The target is the type VI secretion system baseplate subunit TssE from Fibrobacterota, possibly a single domain of it.

Target sequence: MNQGLFESITGQFLDQTSIEGVPAGKRRILSIMDHLNRLFNTREGSLPHLKNYGLPDISEIYRKMPHGIEELQNAVKKTIEKYEPRLHKIKVIPQDTDPNEFRLVFILSGELRDGGLVRFQTTFSSQGKSSIAPWKKPE

Starting binder sequence: SNHIDKKRKDVMSDPKERREVYLIFIMFKGLDEKDDQNKLLDIFRNKIVEPYREKGGDKNDYKTAMDLIKKLRKGEYTDKELEILGVLLVVFHN

The two are predicted to dock like this:
């Protein structure tokens, strides 16, 4: 595999921050993923009684590039910390993607209260759709 | 110094290298736990800065990178200093 500088750094960081040998249960991972999917696809301010639930308008994030990356990173971390109490020690790690793909990709790493590690890949499109899947270490 | 400014200018004029510097910048700034920041700085030192020096890389650039890493560990740094470290990491890697 041909790795650039940033991909090498992020790979090493994820390897060194891993809590090896304590995998989270699949049912719990899927439940967290389902909630994160709803959370990331809700625009902040759209719920009258939970005005901070969700994310900023992703289209506005794209208009602010490259600074939008840091803004989205911070917003993702903040909304998970506030609204997904099953996850702790949240790390939101940007991925280097082809600028022509109009995708922002982050690896989310967090811990369950029992010490289990969960990692997801999230993608935020310029059209405002967000997707989430379990993260798989590249070969 | 003038040679660091020249290296910064060269790196930041290349779109791919500029993007790497920025991604390193936001990755570090996005880690709010000291232990995580220190793990990332250890990666910079062990995987990039030290190998550069071991292969005969410039002694003054090495010292500058190590001094910047020290400042980042203490939390006593400016955004410019973090950017300069990113620039040096790109230079050392290439």
């Amino acid at each position: 595999m041909n790795q650039g500088l940033f991909e090498s750094i992020t790979g090493q960081f994820l390897d060194q921050t891993s809590i090896e040998g304590v995998p989270a249960g699949k049912r719990r991972i899927l439940s967290i993923m389902d909630h994160l999917n709803r959370l990331f696809n809700t625009r902040e301010g759209s719920l009258p009684h939970l005005k901070n639930y969700g994310l900023p308008d992703i289209s506005e994030i794209y208009r602010k590039m490259p600074h939008g990356i840091e803004e989205l990173q911070n917003a993702v971390k903040k909304t998970i910390e506030k609204y997904e109490p099953r996850l702790h020690k949240i790390k939101v790690i940007p991925q280097d993607t082809d600028p022509n793909e109009f995708r922002l990709v982050f690896i989310l790493s967090g811990e369950l209260r029992d010490g289990g590690l969960v990692r997801f890949q999230t993608t935020f499109s310029s059209q405002g759709k967000s997707s989430i899947a379990p993260w798989k270490k590249p070969e | 110094s003038n040679h660091i400014d020249k290296k910064r200018k060269d790196v930041m004029s290349d779109p791919k290298e500029r993007r790497e510097v920025y991604l390193i910048f936001i990755m570090f700034k996005g880690l709010d736990e000291k232990d995580d920041q220190n793990k990332l700085l250890d990666i910079f030192r062990n995987k990039i800065v030290e190998p550069y020096r071991e292969k005969g890389g410039d002694k003054n650039d090495y010292k500058t990178a190590m001094d910047l890493i020290k400042k980042l560990r203490k939390g006593e740094y400016t955004d410019k200093e973090l950017e300069i470290l990113g620039v040096l990491l790109v230079v050392f890697h290439n």

All structures and outcomes here come from model predictions, and none has been measured in an experiment.

## Mutant 1: I24L/I26N

Both replacements are in binder helix 2, where Ile24 packs against target Leu5 and Ile9, and Ile26 against target Ile69, Glu70 and Pro94. The model says I24L/I26N greatly weakens the interface. No reliable pose emerges. A polar asparagine may suit this largely nonpolar patch poorly, though the reshaped side chain at 24 could also contribute.

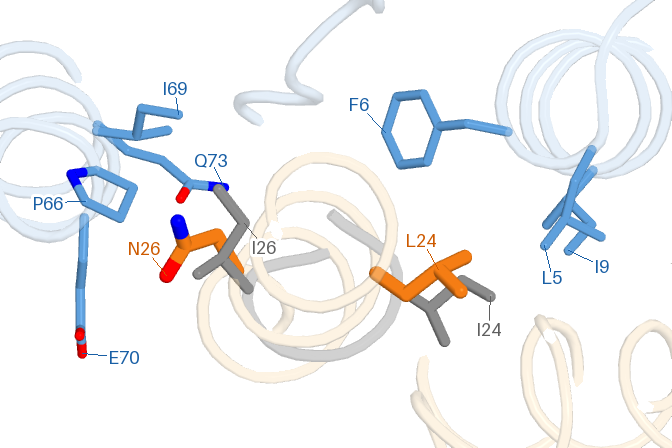
I26N and I24L near target Leu5, Ile9, Ile69 and Glu70, with old side chains gray, new ones orange and target residues blue. Here and below, any dashes link polar atoms that lie close in one sampled model; only those that persist from model to model count as bonds in the text.

## Mutant 2: Y22I/D36L

Binder Tyr22, in helix 2, lies against target Pro66 and Ile69 and hydrogen-bonds to the Pro66 backbone. Asp36, in helix 3, touches target Phe13 and forms a salt bridge with Lys91. Y22I/D36L is a large predicted loss for binding, with no trustworthy placement of the binder. Neither new side chain can make its predecessor's polar interaction, and either loss might matter.

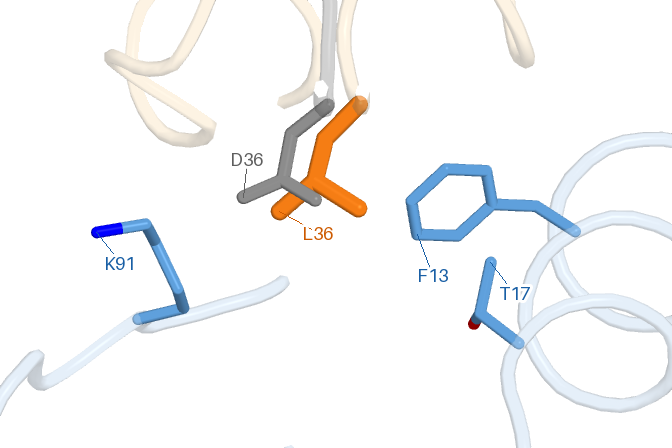
D36L beside target Phe13, Thr17 and Lys91.

## Mutant 3: L23S/M27I

In binder helix 2, Leu23 touches target Phe6 and Asp96, while Met27 reaches Phe6, Thr10, Phe13, Ile93 and Pro94. For the L23S/M27I variant, predicted affinity declines sharply. The model cannot settle on a pose. Serine offers little nonpolar surface and isoleucine lacks methionine's reach, so together they probably underfill the middle of the interface.

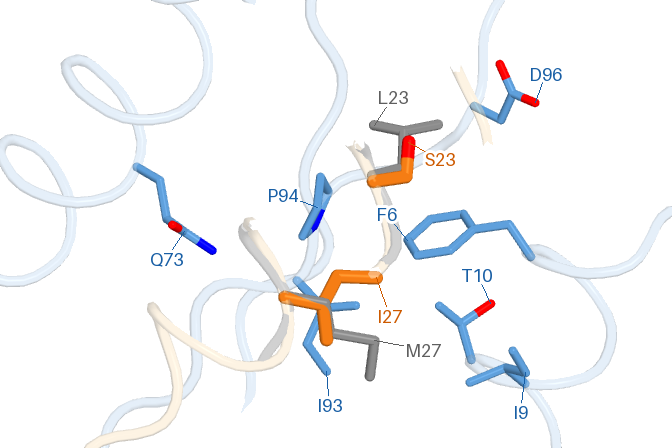
M27I and L23S laid onto the earlier design's pose, near target Phe6, Ile93, Pro94 and Asp96.

## Mutant 4: I26H/K47E

Binder Ile26 rests on target Ile69, Glu70 and Pro94, and Lys47, in helix 3, only grazes target Gln12. The way I see it, I26H/K47E is a loss for predicted binding. Glu47 now packs against Gln12, but His26 gives up Glu70 and Pro94, and binder Tyr22 loses its hydrogen bond and its Ile69 contact. The polar ring may fit badly, although the charge reversal at 47 could share the blame.

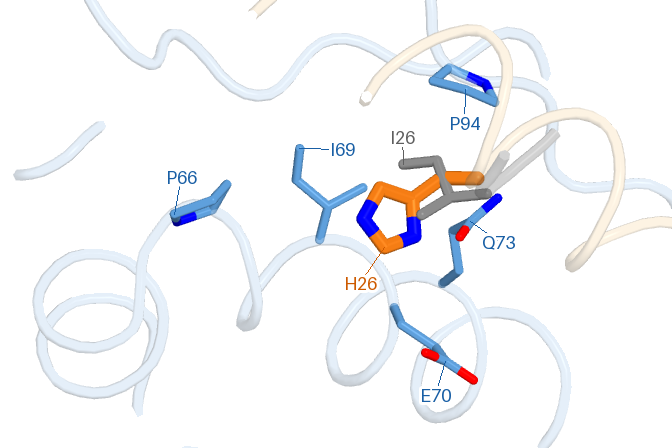
I26H among target Pro66, Ile69, Glu70, Gln73 and Pro94.

## Mutant 5: E20Q/I26L

Binder Glu20, in helix 2, hydrogen-bonds to the backbone of target Leu5. Ile26, besides its packing, makes a backbone hydrogen bond to target Gln73. E20Q/I26L on the target: probable improvement, by the model's estimate.

Gln20 hydrogen-bonds to target Asp96 and the Phe6 backbone. Leu26 keeps Ile69, Glu70 and the Gln73 bond, while binder Leu23 takes over the Pro94 contact. A neutral amide plausibly suits the acidic Asp96 better than glutamate does, and leucine favors helices, but their effects cannot be separated. Both replacements carry forward.

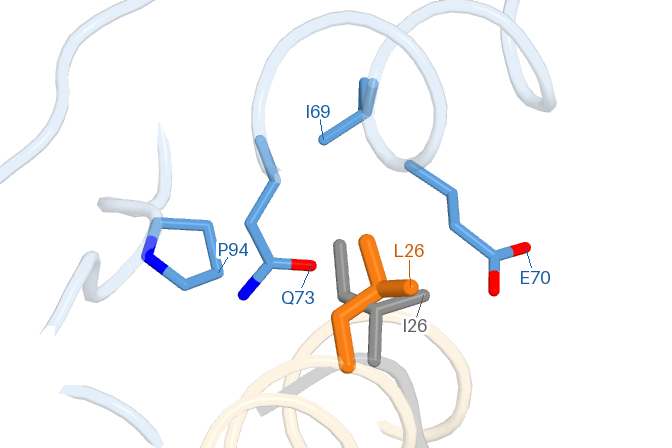
I26L beside target Ile69, Glu70, Gln73 and Pro94.

## Mutant 6: L23R/E33F

Binder Leu23 now sits against target Phe6, Pro94 and Asp96, whereas Glu33, in the loop after helix 2, just brushes target Lys89. The model says L23R/E33F severely weakens the interface, leaving no dependable pose. Arginine could in principle pair with Asp96, but it probably crowds a site that suits leucine. The part played by Phe33 is unknown.

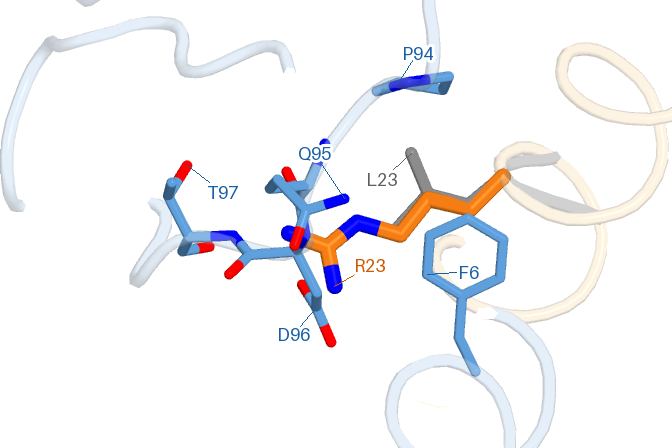
L23R laid onto the earlier design's pose, near target Phe6, Pro94 and Asp96.

## Mutant 7: Y22Q/L23M

These binder neighbors meet different target residues: Tyr22 covers Pro66 and Ile69, and Leu23 covers Phe6, Pro94 and Asp96. Y22Q/L23M is expected to be a major loss for binding. The binder's position becomes uncertain. Methionine stays hydrophobic, so the cause may be its different shape, the loss of tyrosine's broad ring, or both.

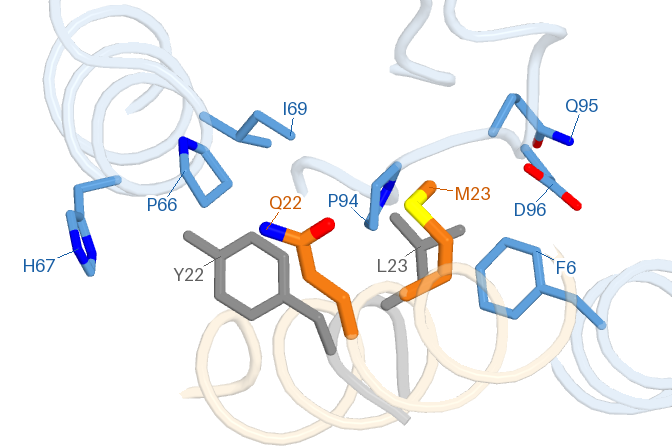
L23M and Y22Q near target Phe6, Pro66, Ile69, Pro94 and Asp96.

## Mutant 8: L31K

Leu31, in the binder loop between helices 2 and 3, touches target Phe13 and Lys91. For the L31K variant, computed affinity declines relative to the best design so far. Lys31 retains Phe13 but loses Lys91. A few contacts form elsewhere, while binder Gln20 and Leu26 each lose a hydrogen bond. Lysine is likely a poorer cover for the aromatic ring, and its charge may be repelled by Lys91.

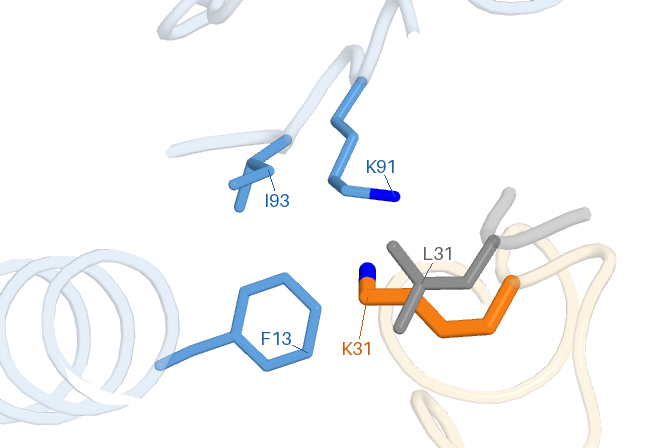
L31K beside target Phe13, Lys91 and Ile93.

## Mutant 9: R19M/I48L

Binder Arg19, in helix 2, forms a salt bridge with target Asp96 and touches Pro99. Ile48, in helix 3, lies against target Leu5 and Ile9. As I read the prediction, R19M/I48L is a gain for binding.

Met19 packs against target Ile69, as binder Leu23 now does too, and Leu48 keeps only Leu5. The salt bridge is gone, along with the bonds from binder Gln20 and Tyr22 to the target backbone. Better nonpolar coverage of Ile69 may outweigh these losses, though Leu48 could also help. Both replacements are kept.

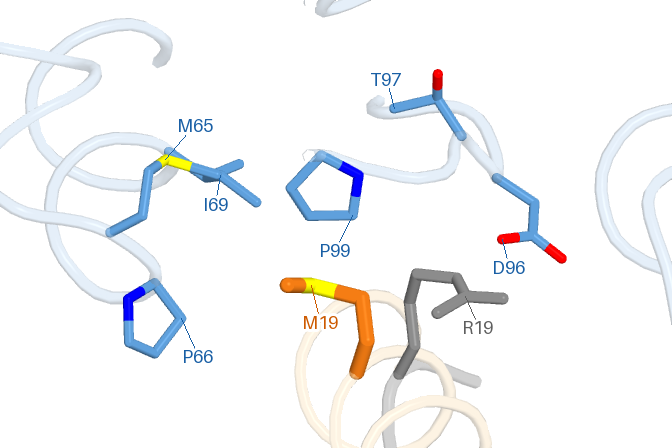
R19M near target Ile69, Asp96, Thr97 and Pro99.

## Mutant 10: F44M

Phe44, in binder helix 3, contacts a single target residue, Ile9. F44M on the target: probable severe impairment, according to the model. Met44 makes no lasting contact with the target, and contacts along binder helix 2 rearrange. The size of the effect suggests that the rigid ring both covers Ile9 and braces the neighboring binder side chains, which a flexible methionine may do less well.

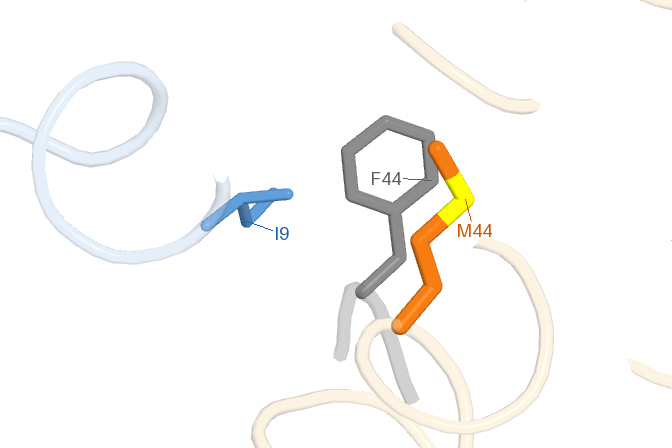
F44M with target Ile9.

## Mutant 11: E81D

The binder's Glu81, in helix 5, has no persistent contact with the target. The model says E81D strengthens the interface. Asp81 keeps the negative charge on a shorter side chain and also stays clear of the target, so the contacts do not explain the gain. The replacement joins the best design so far.

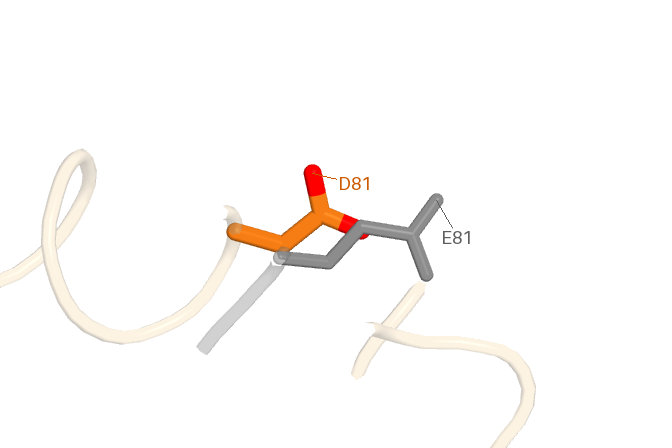
E81D, with no target residue close enough to be drawn.

## Mutant 12: L31E/F44R

Binder Leu31 packs against target Phe13 and Lys91, and Phe44 against target Ile9. L31E/F44R is a heavy loss for modelled binding, and no credible pose remains. Two hydrophobic contacts receive charged side chains at once, which probably costs more than any attraction between Glu31 and Lys91 could repay.

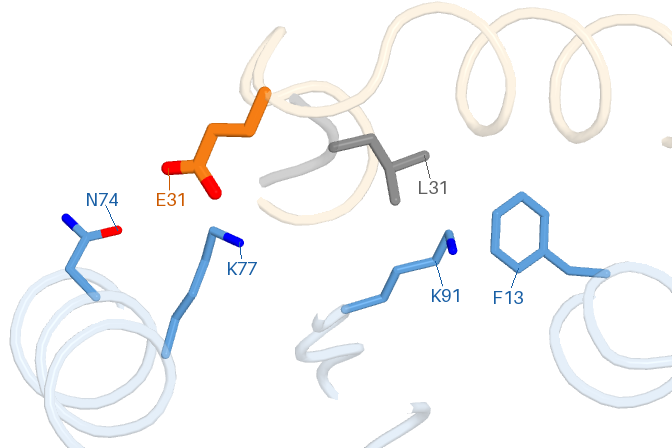
L31E laid onto the earlier design's pose, near target Phe13, Lys77 and Lys91.

## Mutant 13: L26Y/L31V

Binder Leu26 lies against target Ile69 and Glu70, and Leu31 against target Phe13 and Lys91. For the L26Y/L31V variant, expected affinity falls steeply. The model finds no convincing arrangement of the pair. Tyrosine may be too bulky at 26, valine too short at 31, or both.

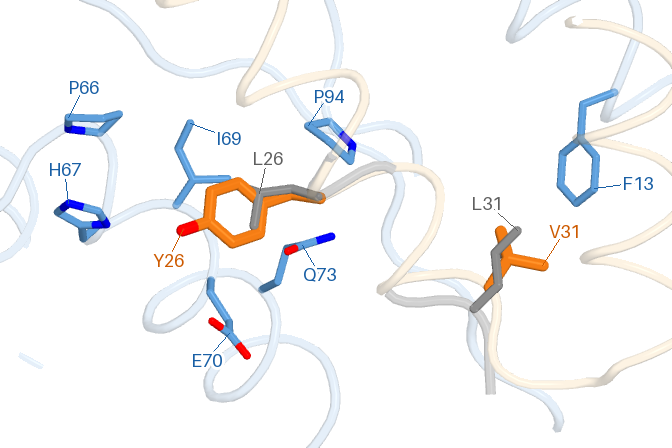
L26Y and L31V near target Phe13, Ile69, Glu70 and Gln73.

## Mutant 14: L26V

Here binder Leu26, with its packing on target Ile69 and Glu70 and its backbone bond to Gln73, changes alone. To my eye, the prediction makes L26V a loss for binding.

Val26 keeps those contacts and adds packing against Gln73 and Pro94. However, binder Met19, Met27 and Leu31 lose target Thr97, Ile9 and Lys91, respectively. The shorter, beta-branched side chain may draw the helix closer here at the expense of the fit elsewhere.

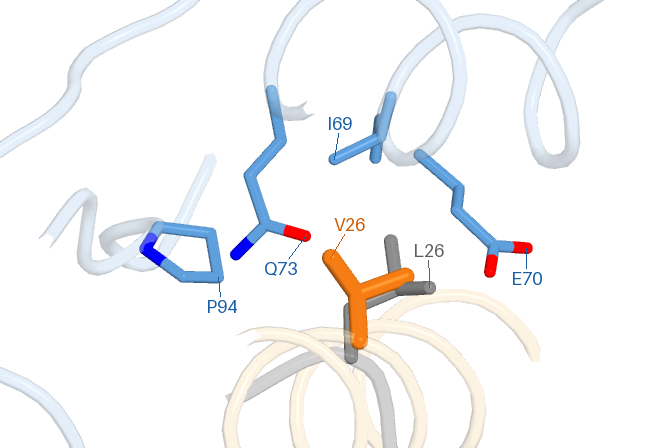
L26V beside target Ile69, Glu70, Gln73 and Pro94.

## Mutant 15: L26G/L31V

The replacements remove the binder leucines that meet target Ile69 and Glu70 at 26, and Phe13 and Lys91 at 31. L26G/L31V on the target: probable large impairment in computed binding. Gly26 retains only the backbone bond to Gln73, Val31 trades Lys91 for Ile93, and binder Gln20 loses its bond to target Asp96. Glycine likely leaves a gap and loosens the helix, though valine may add to the cost.

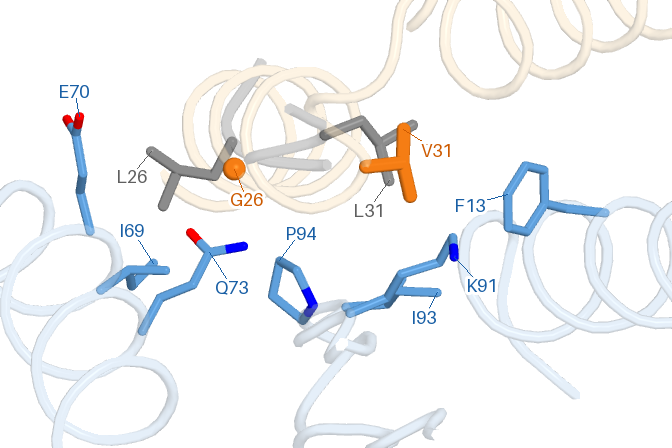
L26G and L31V near target Phe13, Ile69, Gln73, Lys91 and Ile93.

## Mutant 16: L23I/D36L

Binder Leu23 touches target Phe6, Ile69 and Asp96, while Asp36 rests on target Phe13 and pairs with Lys91. The model says L23I/D36L weakens the interface considerably. Ile23 exchanges Ile69 for Pro94 and Gln95. Leu36 still touches Phe13 and Lys91 and adds Thr17, but cannot form the salt bridge. The added packing apparently fails to offset the lost charge pair, the altered shape at 23, or both.

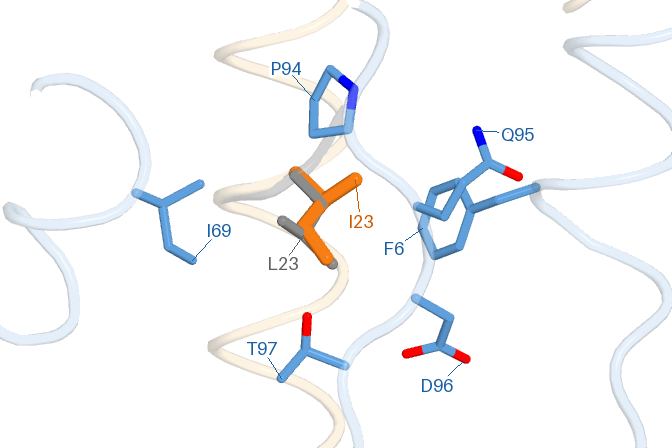
L23I among target Phe6, Ile69, Pro94, Gln95 and Asp96.

## Mutant 17: P15W/G30N

At opposite ends of binder helix 2, Pro15 makes glancing contact with target Pro99, and Gly30 with target Gln73. P15W/G30N is a large predicted loss for binding. Trp15 and Asn30 each pack more fully against the same partner, but binder Met19 loses target Thr97 and Leu26 loses its bond to Gln73. The extra bulk may displace the helix, or its ends may depend on the backbone preferences of proline and glycine.

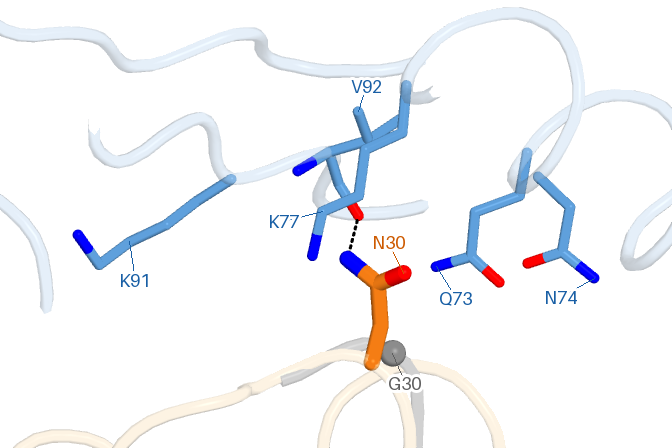
G30N near target Gln73, Asn74, Lys77 and Lys91.

## Mutant 18: L31F/L40F

Binder Leu31 and Leu40, from the loop and helix 3, both press against target Phe13, with Leu31 also touching Lys91. For the L31F/L40F variant, predicted affinity drops markedly. No well-defined pose is found. Aromatic rings can stack favorably, but two more around Phe13 probably exceed the available room.

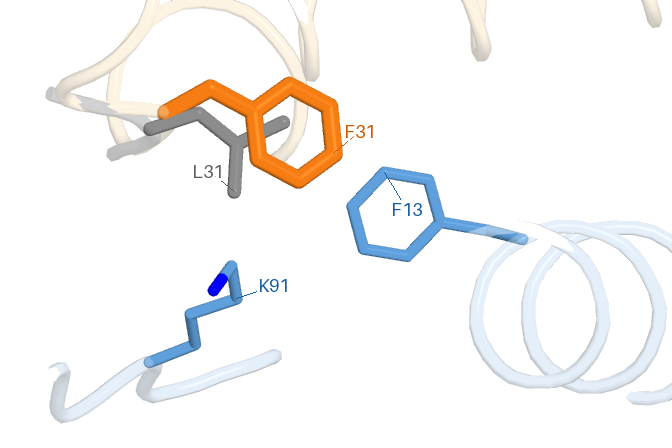
L31F beside target Phe13 and Lys91.

## The final design

The best design overall is mutant 11, which carries R19M/E20Q/I26L/I48L/E81D. Its predicted binding is far better than that of the starting design, and the model is confident in its interface.

Final binder sequence: SNHIDKKRKDVMSDPKERMQVYLIFLMFKGLDEKDDQNKLLDIFRNKLVEPYREKGGDKNDYKTAMDLIKKLRKGEYTDKDLEILGVLLVVFHN

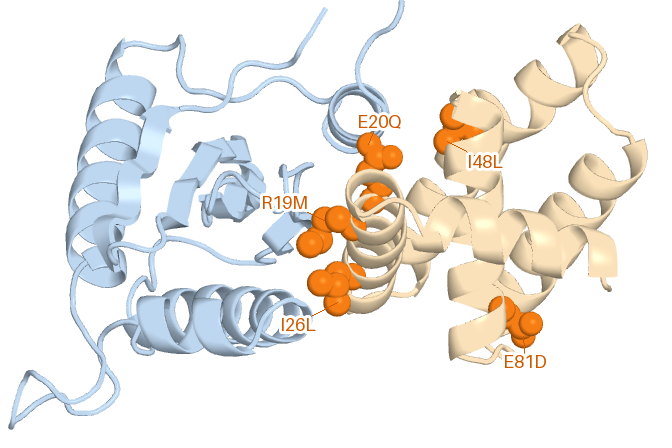
The whole final complex, with the target pale blue, the binder pale orange and the side chains that differ from the start as orange spheres.

## What this target wants

The predictions favor a closely fitted hydrophobic face on binder helices 2 and 3. Along helix 2, Met19, Tyr22, Leu23 and Leu26 surround target Ile69, while Leu23, Ile24 and Met27 cover target Phe6. Binder Leu31 and Leu40 meet target Phe13, Phe44 covers Ile9, and Leu48 covers Leu5. Single replacements give the clearest preferences: phenylalanine over methionine at 44, leucine over valine at 26, and leucine over lysine at 31. Every mutant that changes Leu23 fares much worse, though always alongside a second replacement.

Around this face, the favored design pairs binder Asp36 with target Lys91 and Asp32 with Lys77, and places a neutral Gln20 beside target Asp96. The salt bridge from binder position 19 appears dispensable. Aspartate is preferred at binder position 81, for no reason visible at the interface.

The predictions argue against putting charges into the hydrophobic contacts, shrinking the central side chains, or adding bulk around target Phe13 and Gln73. They also caution against judging a replacement by its own new contacts, since these can come at the expense of the fit elsewhere.